# Design review: a minibinder against a Pseudomonadota histidine kinase

The target is a histidine kinase from Pseudomonadota, and the sequence shown may be a single domain of it.

Target sequence: MTRYLVSEENPSGRKLEDILLELRADVLLRCTKISHDLRPEALHVLANNVKVLEHLTEAIELAQDSSHLLNRAFGPSQADKGGPPRIGEA

The site is mostly helical. It includes nonpolar target residues such as L28, C31, L43, L46, A47, V50 and L53, along with the polar or charged R24, E54, T57, E61, Q64 and H68. Target loops contribute K15, D37 and L38.

The starting design is a 69-residue minibinder: NNVDDGEPLTPETRAQLYADIGELIAKYAVVDQKIIDLDKGEEDEAKRLYRELLKIAKQIIAKVERLNQ

Nothing here is measured experimentally; all structures and binding effects are computed predictions. Each mutant is compared with the baseline, the best design up to that point. Substitutions always refer to the binder.

## 1. I25W

Tryptophan replaces I25 in the binder's first helix. The starting design cannot be placed reliably on the target, so the isoleucine's contacts are unknown. The predicted interaction with the target suffers. The mutant's placement is also uncertain, leaving no structural explanation, and I25 stays.

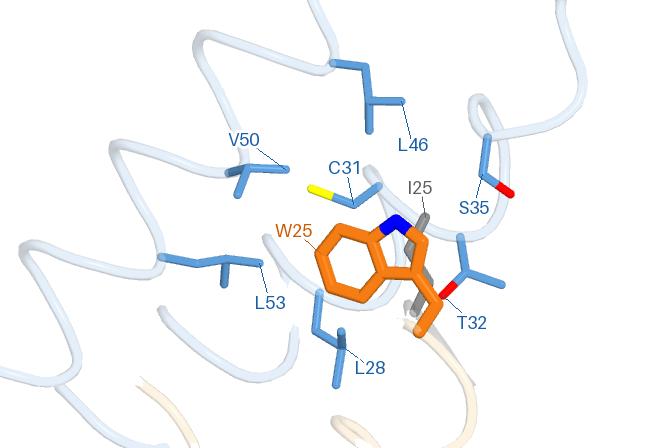
I25W, with the old side chain in gray, the new one in orange, and target residues including L28, C31 and T32 in blue. Only one of the repeated predictions is pictured each time, with dashes for its possible hydrogen bonds; the text counts only contacts that most of the models share.

## 2. A57R

A57, in the binder's second helix, also has no assignable contacts and becomes a long, positively charged arginine. From what the model says, A57R likely diminishes binding. There is still no dependable binding mode from which to infer a cause, and the baseline is unchanged.

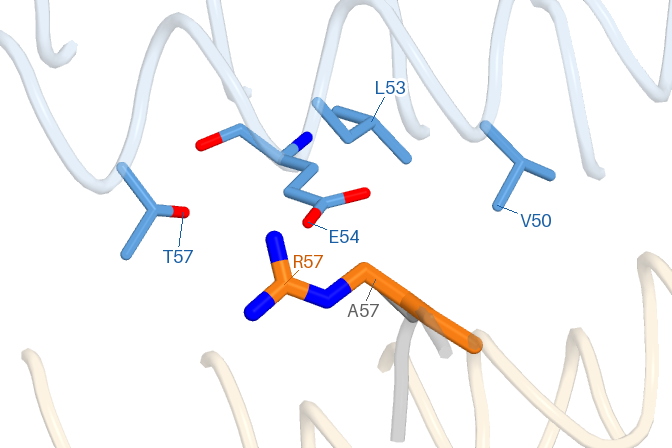
A57R with target residues V50, L53, E54 and T57.

## 3. N68M

Methionine replaces N68 near the end of the binder's second helix, where the asparagine's partners are undetermined. Against the baseline, N68M is predicted to give a far better binder. The complex now has a credible arrangement, with M68 resting against target L43 and H44. A flexible, nonpolar side chain plausibly covers this patch better than a short amide and helps anchor the helix end. N68M is carried forward.

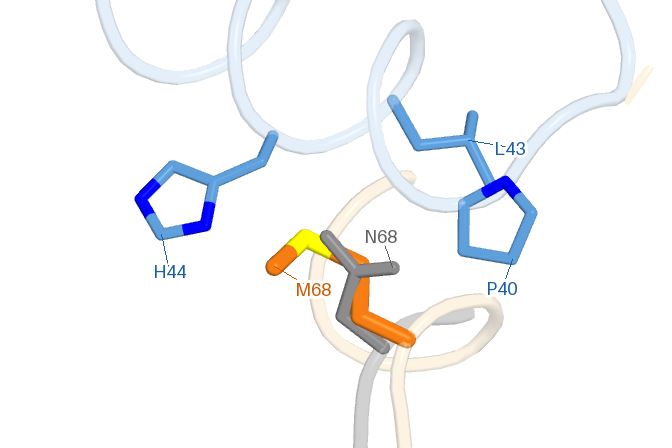
N68M with target residues P40, L43 and H44.

## 4. E43I

Binder E43, early in the second helix, lies against target H68 and hydrogen-bonds to it. Substituting isoleucine makes the binder superior to the baseline in predicted binding. I43 keeps the packing on H68 without the hydrogen bond. Nonpolar contact with the ring may be worth more here than a polar bond that competes with water. E43I joins the baseline.

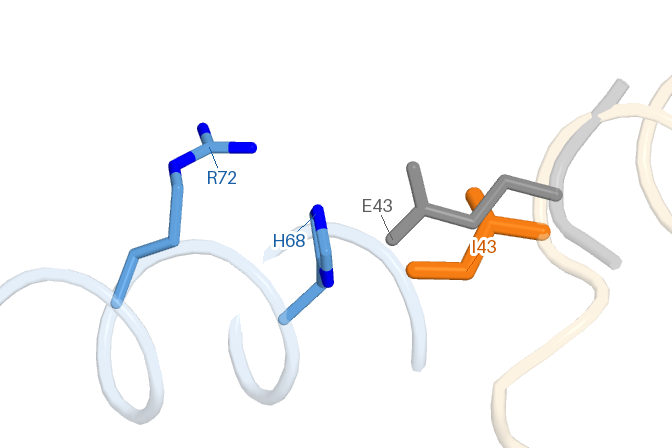
E43I with target residues H68 and R72.

## 5. A57K

In the current baseline, binder A57 sits against target E54. With lysine in its place, the computed interaction suffers badly. The mutant no longer settles into a trustworthy position on the target. Although lysine could in principle pair with E54, both it and arginine fare worse than alanine, suggesting too little room for a long side chain. A57 stays.

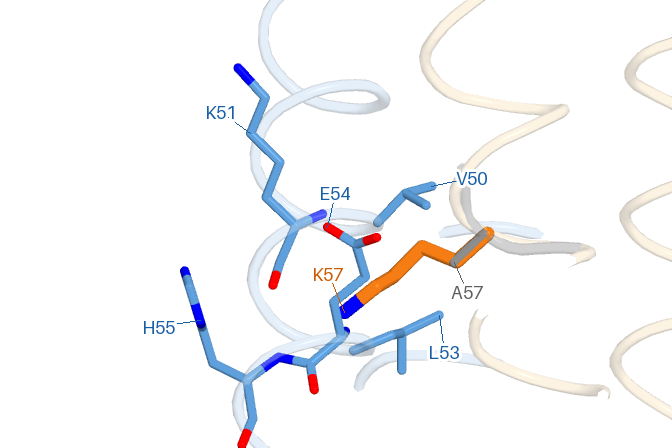
A57K laid onto the earlier design's pose, with target residues including V50, K51 and E54.

## 6. I25V

Binder I25 contacts target T32, and valine shortens it by one carbon. According to the model, I25V likely diminishes binding sharply. V25 meets target C31 and T32, but elsewhere the salt bridge between binder K58 and target E54 disappears. The shorter side chain may change how the helices seat, although the contacts only partly explain so large a loss. The substitution is dropped.

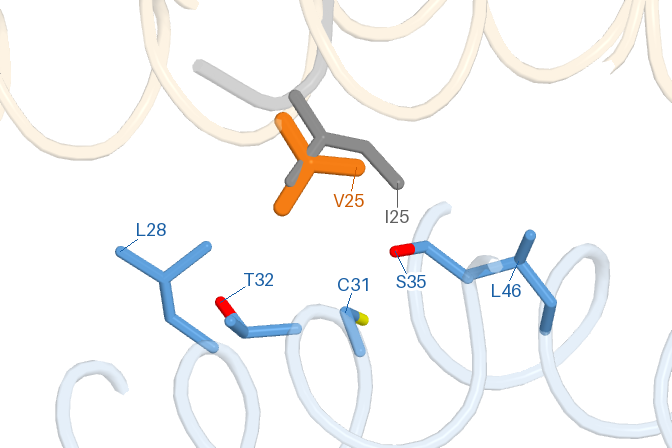
I25V with target residues including L28, C31 and T32.

## 7. I35V

Binder I35, in the first helix, only grazes target L21 and R24. Shortening it to valine is predicted to leave a better binder than the baseline. V35 brushes the same residues just as lightly, so the contacts do not explain the gain. I35V is carried forward.

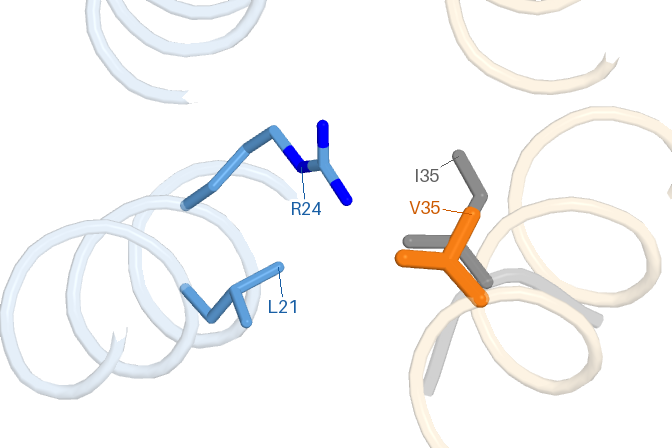
I35V with target residues L21 and R24.

## 8. A29T

Threonine adds a branch and a hydroxyl at binder A29, a first-helix residue in marginal contact with target L28. In modelled binding, the mutant is on par with the baseline. T29 remains at the fringe of L28, probably too peripheral for the added atoms to matter. A29 is retained.

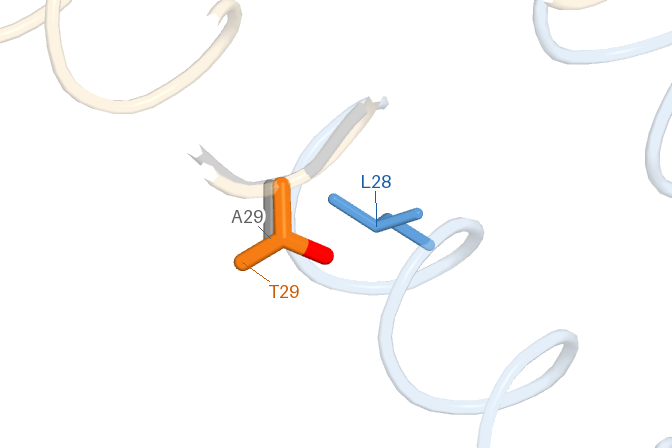
A29T with target residue L28.

## 9. V64G

Binder V64, in the second helix, nestles against target L43, L46 and A47. Glycine removes its side chain, and the predicted interaction suffers severely. G64 keeps only a glancing contact with L43. Elsewhere, binder Y18 gains a hydrogen bond to the backbone of target L38, while binder I25 and D32 pick up packing against target L46 and L28, respectively. These gains apparently cannot offset the lost hydrophobic contact, and glycine may also destabilize the helix. V64 stays.

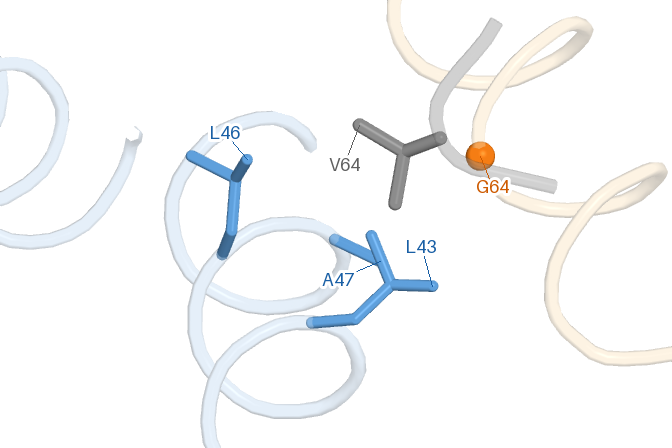
V64G with target residues L43, L46 and A47.

## 10. I25L

Binder I25, which lies against target T32, becomes leucine, a residue of equal size but different branching. The model indicates that I25L likely enhances binding. L25 rests on target C31 instead. Since both larger tryptophan and smaller valine fare worse than isoleucine, the position seems to suit a medium-sized side chain, with leucine's shape better matched to the fairly nonpolar cysteine. I25L enters the baseline.

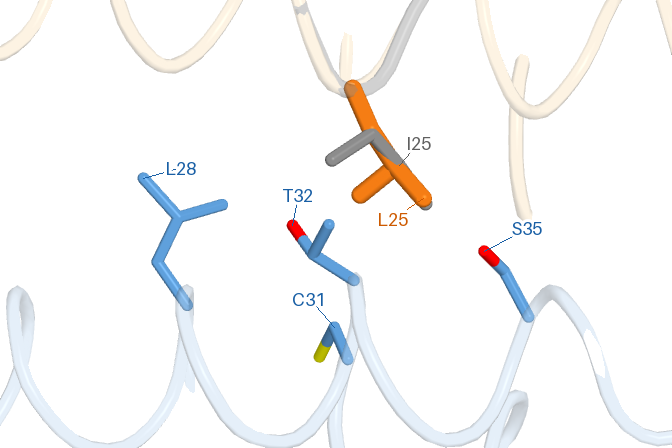
I25L with target residues L28, C31, T32 and S35.

## 11. V30E

Glutamate replaces binder V30, a first-helix residue with no persistent target contact. Binding is predicted to be essentially unchanged from the baseline. E30 finds no lasting partner either, so the added charge probably faces solvent. V30 is kept.

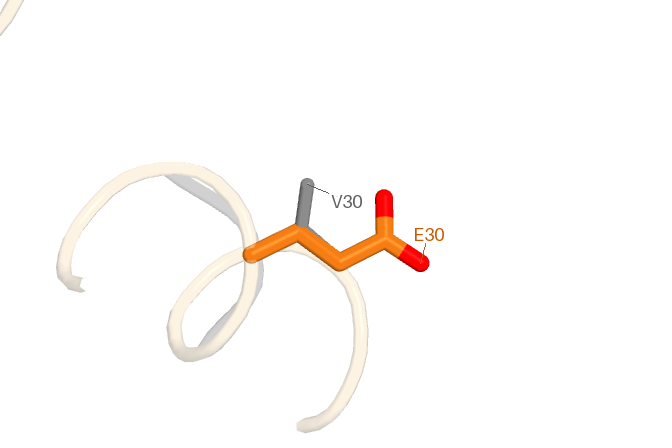
V30E, with no target residue close enough to be drawn.

## 12. Y18R

Binder Y18, in the first helix, leans on target L38 and L43. Arginine here leaves expected binding about level with the baseline. R18 lies along target H36 and L38 and hydrogen-bonds to the H36 backbone, but gives up L43. The new interactions may roughly repay the lost aromatic packing. Y18 stays.

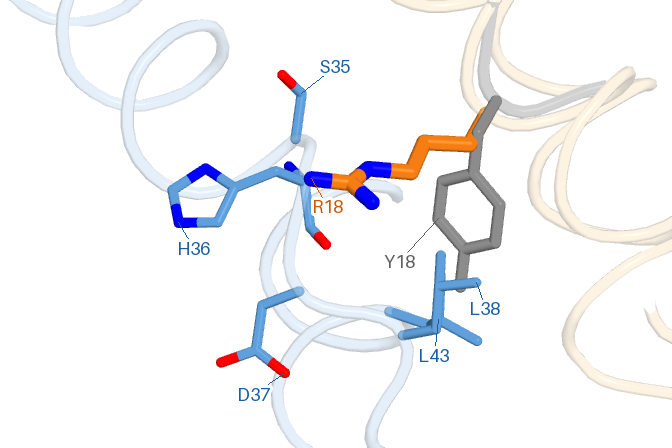
Y18R with target residues including H36, L38 and L43.

## 13. Y18H

Histidine puts a smaller ring in place of binder Y18, which contacts target L38 and L43. The computed interaction is largely unaffected. H18 keeps only the contact with L38. Together with the arginine mutant, this suggests that reaching L43 from this position is dispensable, while all three side chains can cover L38. The baseline keeps tyrosine.

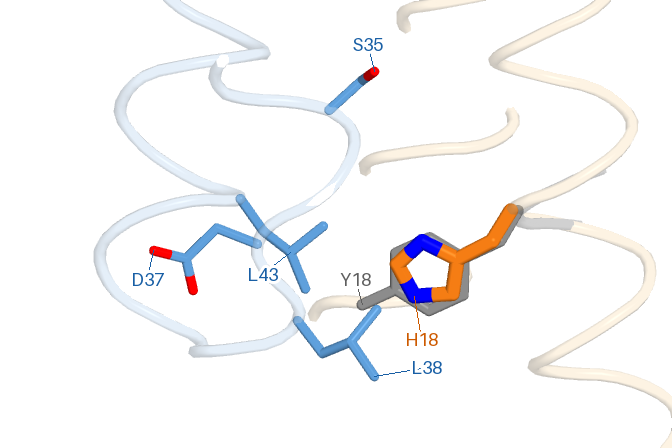
Y18H with target residues S35, D37, L38 and L43.

## 14. D32T

Binder D32, in the first helix, forms a salt bridge with target R24, and threonine removes its charge. From what the model says, D32T likely has little effect on binding. T32 only skims target R24 and L28, while binder Y28 gains packing on target R24 and binder L53 on target T57. These contacts may compensate, or the salt bridge may contribute little to begin with. D32 is retained.

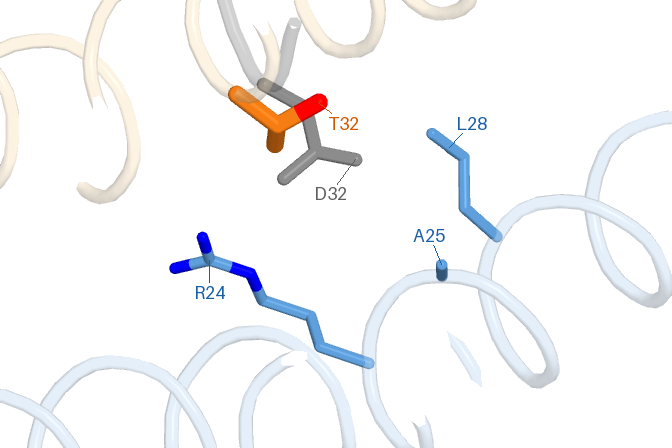
D32T with target residues R24, A25 and L28.

## 15. L67K

Binder L67, near the end of the second helix, presses against target L43. Lysine in its place is predicted to leave a far poorer binder. K67 has no stable contact with the target. The loss comes despite new packing between binder I21 and target L46 and between binder D32 and target L28, a salt bridge from binder E65 to target K51, and separation of binder K40 from the like-charged target K15. Hydrophobic coverage of L43 appears to outweigh these changes, and L67 stays.

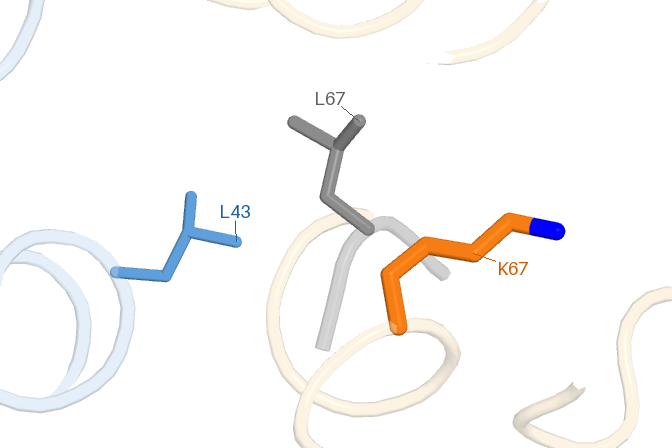
L67K with target residue L43.

## 16. Y50N

Binder Y50, in the second helix, spreads across target T57, I60, E61 and Q64 and hydrogen-bonds to Q64. In predicted binding, asparagine here makes the binder superior to the baseline. N50 hydrogen-bonds to target R24 as well as Q64 and still packs against T57 and E61, while binder I43 gains contact with Q64. A compact amide may suit this largely polar patch and let the helix settle closer. Y50N is carried forward.

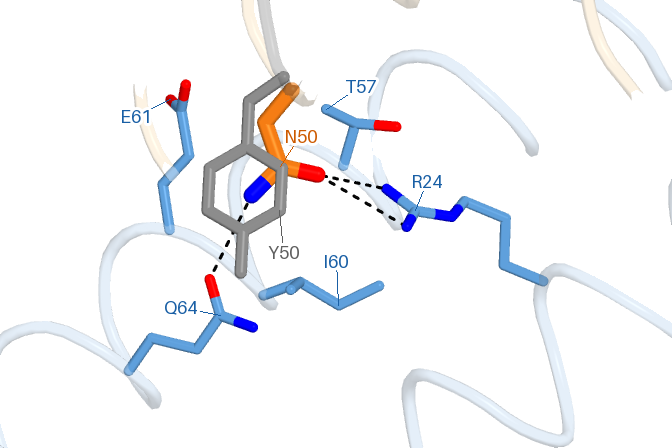
Y50N with target residues R24, T57, I60, E61 and Q64.

## The resulting design

The best design overall combines I25L, I35V, E43I, Y50N and N68M. It is predicted to bind far better than the start, and its interface is modelled with confidence.

Final sequence: NNVDDGEPLTPETRAQLYADIGELLAKYAVVDQKVIDLDKGEIDEAKRLNRELLKIAKQIIAKVERLMQ

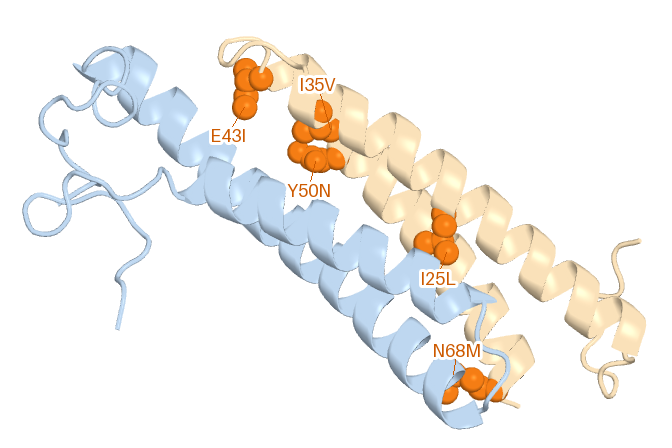
The whole final complex, with the target in pale blue, the binder in pale orange, and side chains that differ from the start as orange spheres.

## What this target wants from a binder

The predictions most clearly favor hydrophobic coverage around target L43. Binder V64, L67 and M68 all meet it, with V64 also reaching target L46 and A47, and M68 reaching target H44. Binder I60 and I61 extend this nonpolar face over target V50, though no mutant tests them.

Elsewhere, the predictions favor leucine at binder position 25 against target C31, a small alanine at 57 against target E54, isoleucine at 43 against target Q64 and H68, and asparagine at 50 to link target R24 and Q64. Valine is preferred to isoleucine at binder position 35, for no evident structural reason.

Other modelled contacts remain untested. Binder Y28 lies on target L28 and L53 and hydrogen-bonds to target T57, binder L54 meets target E54 and T57, and binder R51 pairs with target E61. Binder K40 forms a salt bridge with target D18 but sits near the like charge of target K15. Binder positions 18, 29, 30 and 32 tolerate the substitutions tried.

The predictions argue against long, positive side chains at binder position 57, valine or tryptophan at 25, glycine at 64 and lysine at 67. They favor keeping the hydrophobic cover on target L43 even when giving it up brings new contacts elsewhere.